Substitutions in a nanobody designed against an Acinetobacter antirestriction protein

The target is an antirestriction protein from Acinetobacter. Its site is mostly helical, a surface of aromatic side chains mixed with polar and charged ones.

Target sequence: MSVKIDAKLITIGNDQVNLMGDYGIEKINYLDMFKKHQNDEENGHHTTQEMWNFLNQLENYIYYFAGDLAGEQYTGGYWSMDNGFFILNGSDDKKIRLESCFGNPYELSLLEFSIVVNLFALSHLCMWAYENNKSLINSLAVFFSDYVKETMKANEDYLQLEAIYTLID

Starting nanobody: QVQLQESGGGLVQAGGSLRLSCAASGTIFRIFDMGWYRQAPGKEREFVATIFSSGFTDYADSVKGRFTISRDNAKNTVYLQMNSLKPEDTAVYYCAVDVLGRIRQRYWGQGTQVTVSS

Predicted complex (target, then binder):
């Protein structure tokens, strides 16, 4: 039986939303509107395009870091976004071995590996967006990094949190 | 290590076009993305455009619709087609590439001057 991570709902105004679910892009428009106090159609279209740019850029970082961190252990596969971040699907028995920057080895489930990959990807995208004045992408990267970490804490009984935190720093 | 050679800058009238080129050599299989940045006198260097190995592109808002980034993988060359140039586009344009690891390592070209006269 696989361990499922619960998607986190957030409150925007009076609504509960899953930002990366079936309507994630549409719901993220509400987040931008709160920050910028905007409601005109042109700003909504720009926000939607930048949210798609965020997801496409994040996907590039995800695939890059999956390969970079895992080497030959990573042979590709299907990444779902149903839980609000990218999760690599596969056998519950599959483990991926990663080493910290100090050489300490950790055996990770695919879910734990996915979390590490997302946190690496979001950290790099966040810094890139900050440096390049991509303010919406920067805010989304920060928000989703915090969302992944909060989701990890909510599921701590099923995750090697110390391993994950050691691997990302 | 990655070496970058830029070309294509010059003087052009407002409304005109230029095409910049940047050829990459060295350990090019490690490149995550290739991009263009620019620096006007007295200003900080700013992002212009990037192209990822996947072919996905992103642009600064100030150049969307006017500039197009592209790459020729056989030549390991990235291009910046600049149309509808404005005096505000006057800057030194720098090619850059990123190699990712635990930290981002960026390599820069020497820069090429673009001057747009009004």
């Amino acid at each position: 039986m696989s361990v499922k991570i619960d998607a986190k709902l957030i409150t925007i105004g009076n609504d509960q939303v899953n930002l990366m679910g079936d309507y994630g892009i549409e719901k993220i428009n509400y987040l931008d509107m709160f920050k910028k106090h905007q409601n005109d159609e042109e700003n909504g279209h720009h926000t939607t395009q930048e949210m798609w740019n965020f997801l496409n850029q994040l996907e590039n970082y995800i695939y890059y870091f999956a390969g970079d961190l895992a080497g030959e252990q990573y042979t590709g596969g299907y990444w779902s976004m149903d839980n609000g971040f990218f999760i690599l699907n596969g056998s519950d028995d599959k483990k991926i071995r990663l080493e910290s920057c100090f050489g300490n080895p950790y055996e990770l489930s695919l879910l734990e590996f996915s979390i590490v990959v997302n946190l690496f990807a979001l950290s790099h995208l966040c810094m890139w967006a900050y440096e390049n004045n991509k303010s919406l992408i920067n805010s989304l990267a920060v928000f989703f990094s915090d969302y992944v970490k909060e989701t990890m804490k909510a599921n701590e009984d099923y995750l090697q949190l110390e391993a994950i935190y050691t691997l990302i720093d | 290590q990655v070496q970058l050679q830029e070309s294509g800058g010059g003087l052009v009238q407002a409304g005109g076009s230029l095409r910049l080129s940047c050829a990459a050599s060295g350990t090019i299989f490690r490149i995550f993305d290739m991009g263009w940045y620019r620096q006007a006198p007295g200003k900080e260097r700013e992002f212009v455009a990037t192209i990822f190995s996947s072919g996905f592109t992103d642009y600064a808002d100030s150049v969307k619709g006017r500039f197009t980034i592209s790459r020729d993988n056989a030549k390991n060359t990235v291009y910046l087609q600049m149309n509808s140039l404005k005096p505000e586009d006057t800057a030194v344009y720098y090619c850059a590439v990123d190699v990712l690891g635990r930290i981002r390592q960026r390599y820069w070209g020497q820069g090429t001057q673009v001057t747009v006269s009004s």

Numbering is sequential along each chain and follows no antibody scheme. Of the binder's three variable loops, CDR1 starts against target N60, Y61 and Y64, CDR2 runs along target N53, N56 and Q57, and CDR3 reaches target F65, H124 and L167. The framework rests on target W128, N132 and K134. None of these binders has been made or assayed; structures and outcomes alike are computed. Each step alters the running best, initially the starting nanobody.

Step 1. S54T/F56N changes a serine hydrogen-bonded to target N60 and a ring lying against target N53, N56 and Q57. In terms of predicted binding, the pair makes the binder far inferior to the running best. The variant cannot be placed reliably on the target. Asparagine probably covers too little of the helix, although threonine's extra methyl group could also interfere.

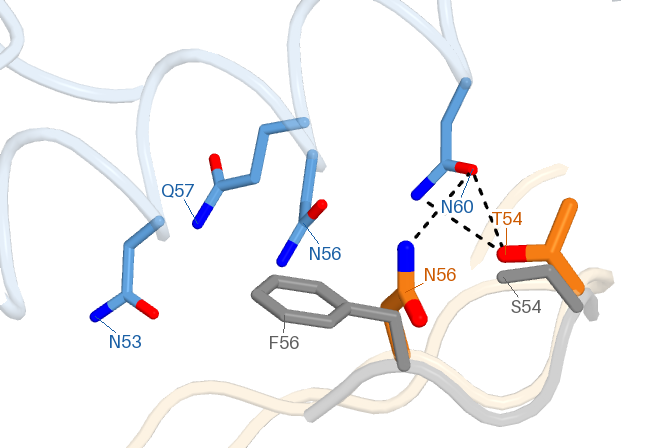
F56N and S54T beside target N53, N56, Q57 and N60, with old side chains gray, new ones orange and target residues blue. Here and below, any dashes link polar atoms that lie close in one sampled model; the text counts only contacts that most of the models share.

Step 2. S54L/F56H/Y59D/R104W alters the same two residues, plus Y59, whose backbone bonds to target K134, and R104, which grazes target H124 and W128. These substitutions are predicted to weaken binding greatly. No dependable complex emerges. Leucine cannot make the serine's hydrogen bond, which is one of several possible causes.

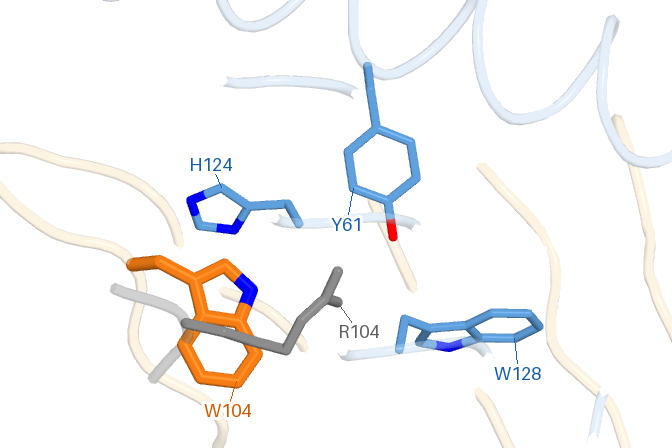
R104W, overlaid on the earlier complex, near target Y61, H124 and W128.

Step 3. F32V/S54I/Y59P/R102M again changes S54 and Y59. It also replaces F32, seated against target N60, Y61 and Y64, and R102, which touches target C101 and bonds to the backbone of target L167. Modelled target engagement is sharply reduced, and the binder's position becomes uncertain. Losing an aromatic ring and several hydrogen-bond donors together plausibly removes too much of the interface.

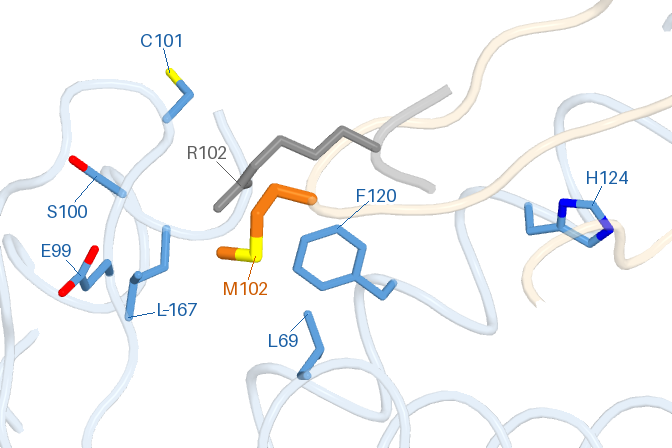
R102M among target E99, S100, C101, F120 and L167.

Step 4. D58E/V99L/I103P/Q105Y lengthens an aspartate that bonds to target Q57 and forms a salt bridge with target K134, close to target E50. Binder I103 brushes target H124, while V99 and Q105 have no lasting contact. Following these substitutions, the complex is predicted to be much less stable, with no well-defined arrangement. Glutamate may overshoot the aspartate's partners, or proline may distort CDR3.

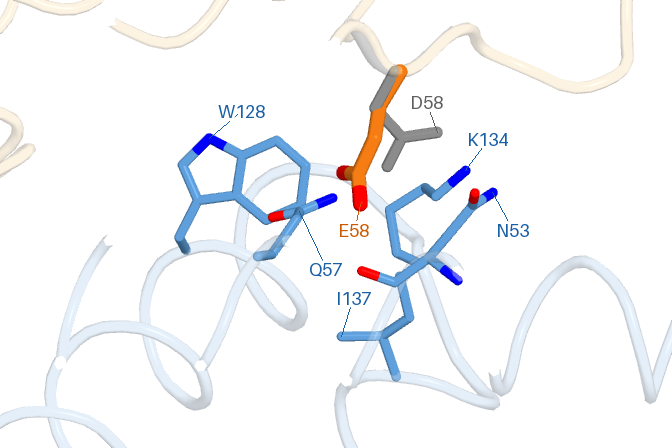
D58E, overlaid on the earlier complex, near target N53, Q57, W128 and K134.

Step 5. F32Y/G101L/R104Q/R106L adds a hydroxyl to the ring against target Y61 and a side chain to G101, whose backbone bonds to target H124. Both arginines lightly touch target W128 and its neighbors. What this does to computed binding is weaken it severely. The new contacts are unresolved, but the loop may need glycine's small size and backbone freedom.

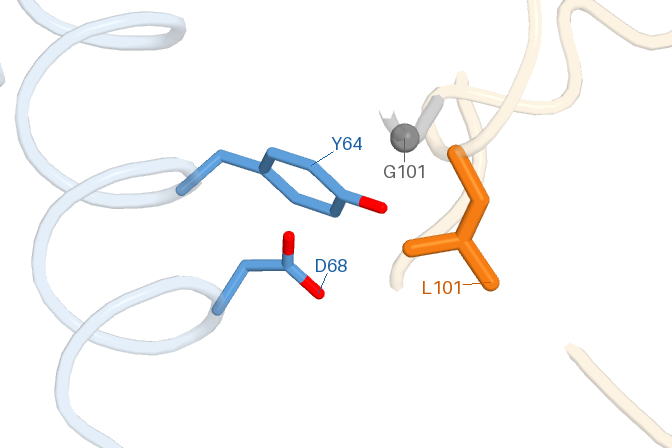
G101L, overlaid on the earlier complex, near target Y64 and D68.

Step 6. F56L/D58V replaces the ring on target N53, N56 and Q57 and the aspartate linked to target Q57 and K134. The variant is expected to be a poorer binder than the running best. L56 retains target N56 and Q57 but misses target N53, and binder F52 loses target N60. V58 rests against target Q57 and W128 without either polar bond. These losses apparently outweigh any relief from removing a negative charge near target E50.

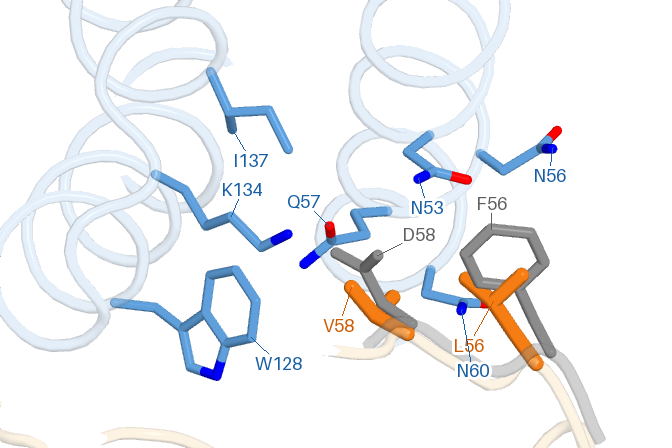
D58V and F56L with target N53, N56, Q57, W128 and K134.

Step 7. F32W/T50V enlarges the ring against target N60, Y61 and Y64 and replaces a threonine that just reaches target W128. For binding the target, the pair is predicted to make the binder far inferior to the running best. No trustworthy placement results. Since valine is about the size of threonine, crowding by tryptophan is a reasonable suspect, though the lost hydroxyl may matter too.

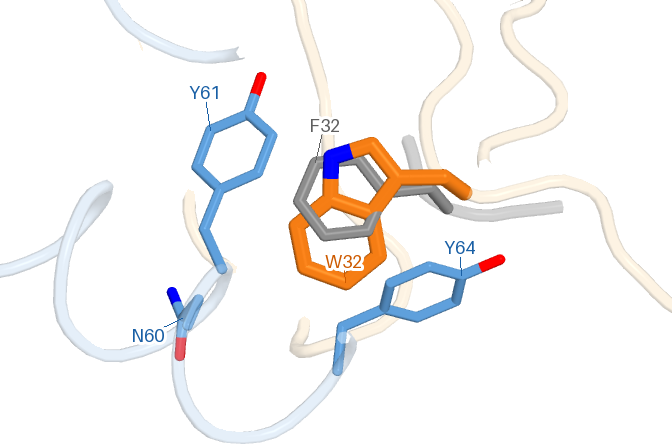
F32W beside target N60, Y61 and Y64.

Step 8. D33L/L100P changes an aspartate at the edge of target W128 and a leucine against target Y61, Y64 and F65. The pair strengthens predicted binding and becomes the running best. L33 now lies against target W128, while P100 keeps the backbone bond to target Y64 and contacts target Y64, F65 and H124. Binder D61, R102 and R104 gain target H46, S100 and M127 respectively, although binder K64 loses its salt bridge to target E50. Leucine probably suits the tryptophan face better than a charge does, and proline may hold CDR3 in shape.

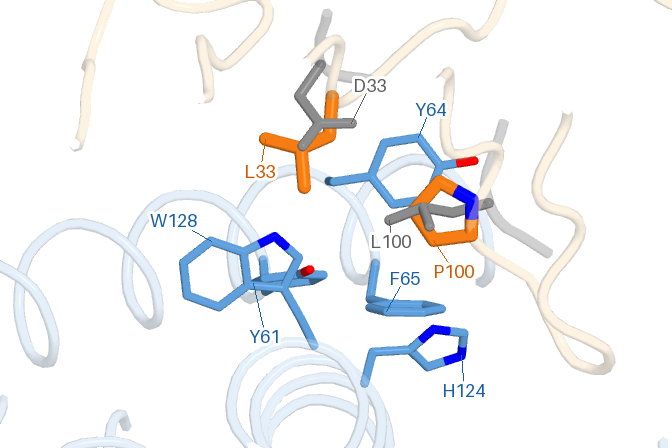
L100P and D33L with target Y61, Y64, F65, H124 and W128.

Step 9. F32S/F56L removes two rings, one against target N60, Y61 and Y64 and one against target N53, N56 and Q57. The computed effect on target engagement is a large reduction. No settled binding mode remains. F56L was part of a milder loss in step 6, which suggests that F32 matters, although the backgrounds differ.

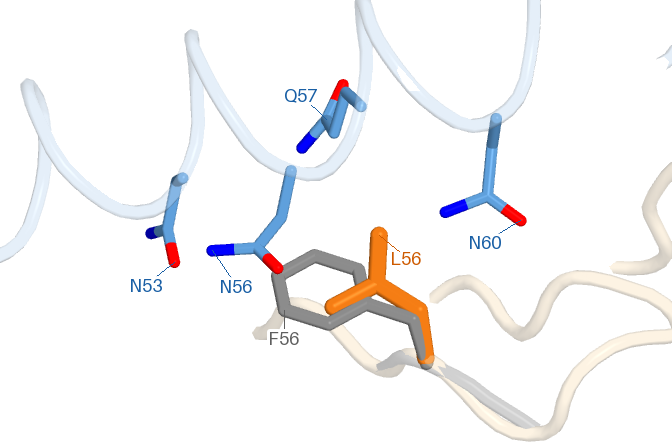
F56L, overlaid on the earlier complex, near target N53, N56, Q57 and N60.

Step 10. R30Y/L33I replaces an arginine that leans on target Y64 and pairs with target D68, along with the leucine on target W128. Following this change, the modelled complex is far less stable and its geometry unclear. Tyrosine gives up the salt bridge, and isoleucine branches nearer the backbone than leucine; either might fit poorly here.

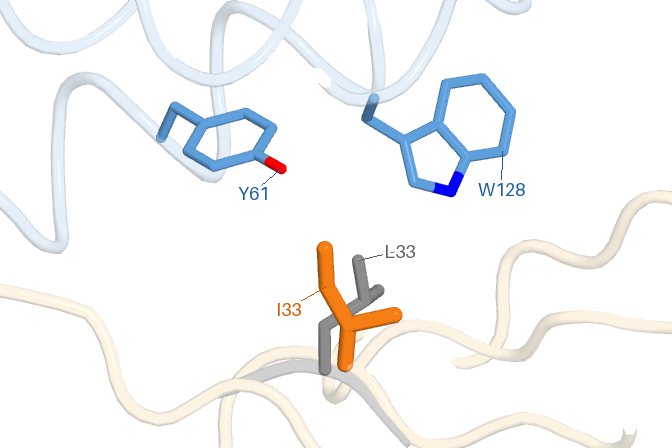
L33I beside target Y61 and W128.

Step 11. Y59F/V99I changes a tyrosine whose backbone bonds to target K134 and a valine that skims target Y64. What the pair does to predicted binding is strengthen it, and both substitutions are carried forward. F59 and I99 make the same contacts as before. Binder K64 regains its salt bridge to target E50, though near the like charge of target K134, and binder D61 loses its bond to target H46. The contacts do not clearly explain the gain.

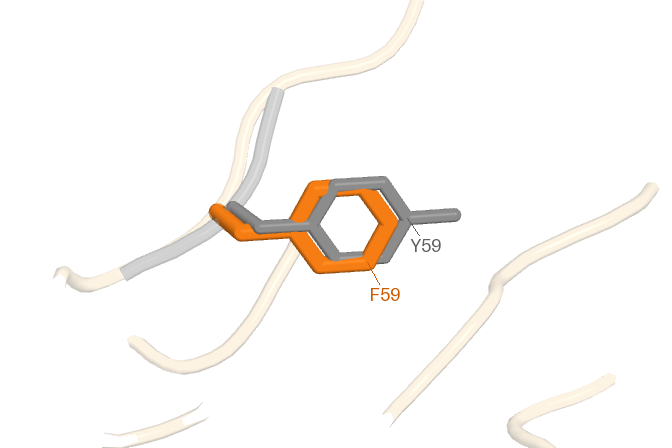
Y59F, with no target residue close enough to be drawn.

Step 12. L33D/F59Y/I99L/P100L changes L33, now only brushing target Y61 and W128, and F59, backbone-bonded to target K134. It also changes I99, beside target Y64, and P100, against target Y61, Y64, F65 and H124. The result is expected to be a much poorer binder than the running best, and it has no reliable placement. Three substitutions restore starting residues and may undo earlier gains. L99, also present in step 4, could contribute.

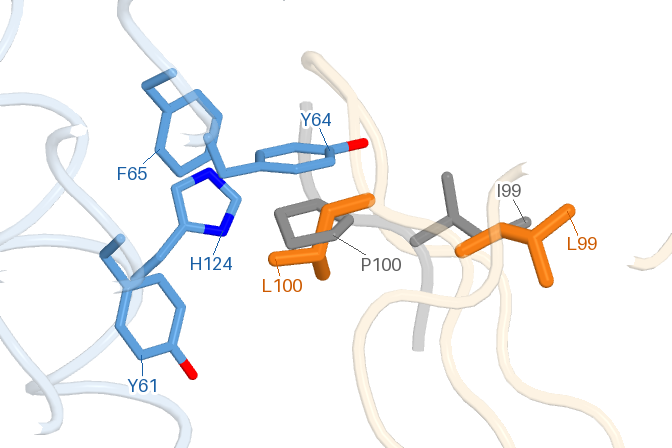
P100L and I99L with target Y61, Y64, F65 and H124.

Step 13. R30K/D58E/D98R/Q105Y alters three residues currently without stable contacts, plus D58, which bonds to target N53 and Q57 and pairs with target K134. In terms of computed binding, this makes the binder far inferior to the running best. Its contacts cannot be assigned. As in step 4, glutamate may be too long, but the charge reversal at binder position 98 could also upset CDR3.

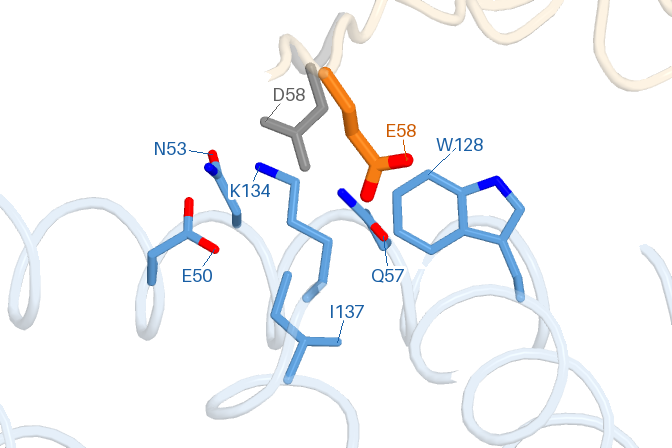
D58E, overlaid on the earlier complex, near target E50, N53, Q57 and K134.

Step 14. T50E/F56H/R102I/R106Q replaces T50 on target W128, F56 along target N53, N56 and Q57, and R106, paired with target E131. It also removes R102, which bonds to the backbone of target E99 and L167. The set is predicted to weaken binding severely, leaving no convincing complex. A new charge against the tryptophan and the loss of both arginines' polar bonds are plausible causes.

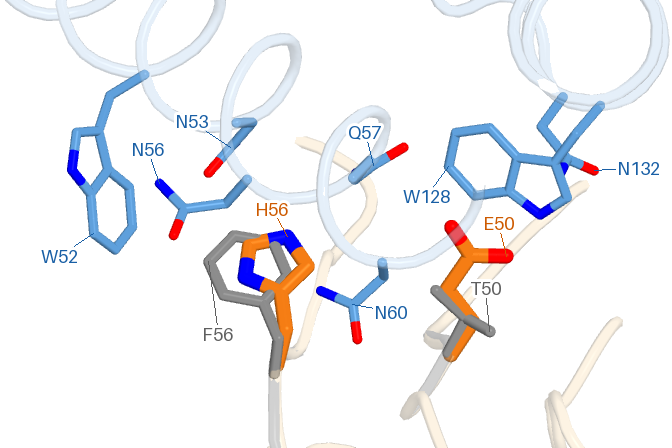
F56H and T50E, overlaid on the earlier complex, near target N53, N56, Q57 and W128.

Step 15. F29S/S53N/F56Y/R104Y changes F29 and S53, which lack persistent contacts, F56 on target N53, N56 and Q57, and R104, now paired with target E131. Predicted target engagement improves, and the variant becomes the running best. Y56 keeps the ring's packing and adds a hydrogen bond to target N53. Y104 trades the salt bridge for packing against target H124, binder N53 grazes target N60, and S29 still lacks a partner. Tyrosine at 56 probably suits this amide-rich helix by offering both a broad face and a hydroxyl, but its share of the gain is not isolated.

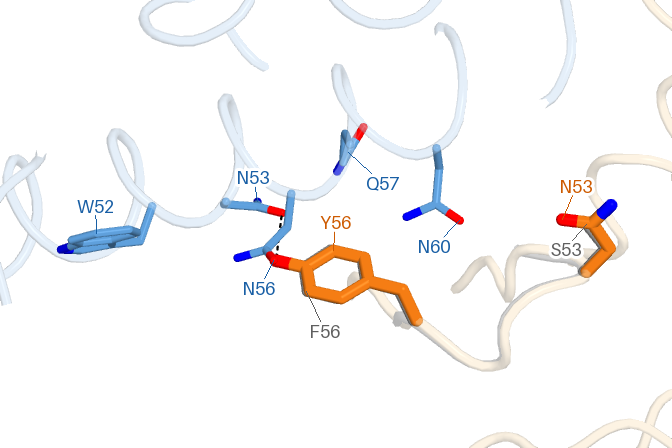
F56Y and S53N with target W52, N53, N56, Q57 and N60.

Step 16. R30M/I99Y replaces an arginine that now rests on target Y64 and bonds to its backbone, and an isoleucine at that residue's fringe. Following these substitutions, the complex is predicted to be about equally stable, and the running best is retained. Both new side chains only graze target Y64, while binder P100 gains contact with target H124. The two positions may be fairly tolerant, or their effects may cancel.

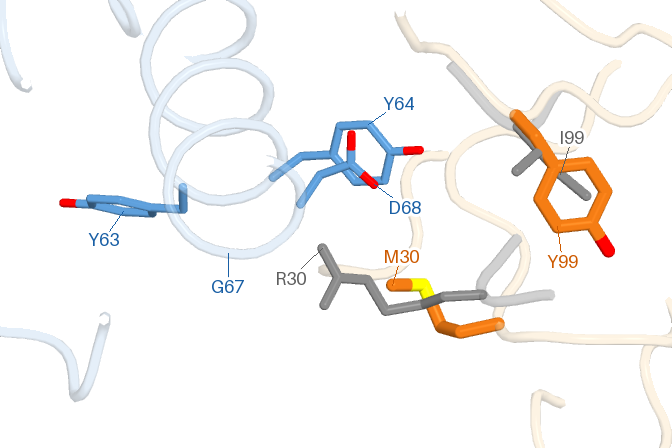
R30M and I99Y with target Y63, Y64, G67 and D68.

Step 17. Y56F/F59Y/I99V/P100L changes Y56, bonded to target N53; F59, backbone-bonded to target K134; I99, beside target Y64; and P100, on target Y64 and F65. This is expected to be a far poorer binder than the running best. F56 loses target N53, Y59 and V99 have no stable partners, and binder K64 and R106 lose their salt bridges. L100 touches target Y61, Y64, F65 and H124 but lacks the backbone bond to target Y64. The added packing, including binder L33 on target W128 and Y104 on target M127, apparently cannot replace the polar bonds.

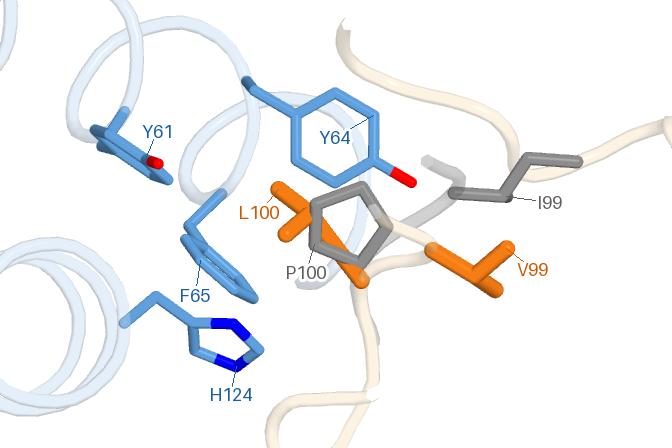
P100L and I99V with target Y61, Y64, F65 and H124.

The overall best design comes from step 15. It carries F29S/D33L/S53N/F56Y/Y59F/V99I/L100P/R104Y, has a confidently modelled interface and is predicted to bind far better than the start.

Final sequence: QVQLQESGGGLVQAGGSLRLSCAASGTISRIFLMGWYRQAPGKEREFVATIFNSGYTDFADSVKGRFTISRDNAKNTVYLQMNSLKPEDTAVYYCAVDIPGRIYQRYWGQGTQVTVSS

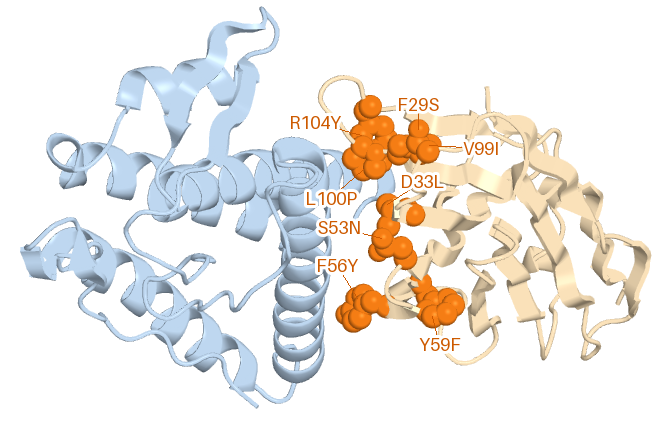
The whole final complex, with the target pale blue, the binder pale orange and side chains that differ from the start as orange spheres.

Against this target, the predictions favor aromatic packing supported by well-placed polar bonds. Binder F32, F52 and Y56 cover the helix from target N53 to Y64, while the short side chains of S54 and D58 bond to target N60 and to target N53, Q57 and K134 respectively. Binder Y37, F47 and T50 cover the patch around target W128 and N132, and binder K64 and R106 pair with target E50 and E131. In CDR3, the favored residues are proline at 100 against target Y64 and F65, glycine at 101 and tyrosine at 104 beside target H124, and arginine at 102 to reach the target backbone. Leucine at 33 and phenylalanine at 59 also accompany predicted gains.

The predictions disfavor designs that replace F32, S54, G101 or R102, shrink the side chain at 56, lengthen or neutralize D58, or put a charge against target W128. Because every step combines substitutions, these preferences for single positions remain inferences.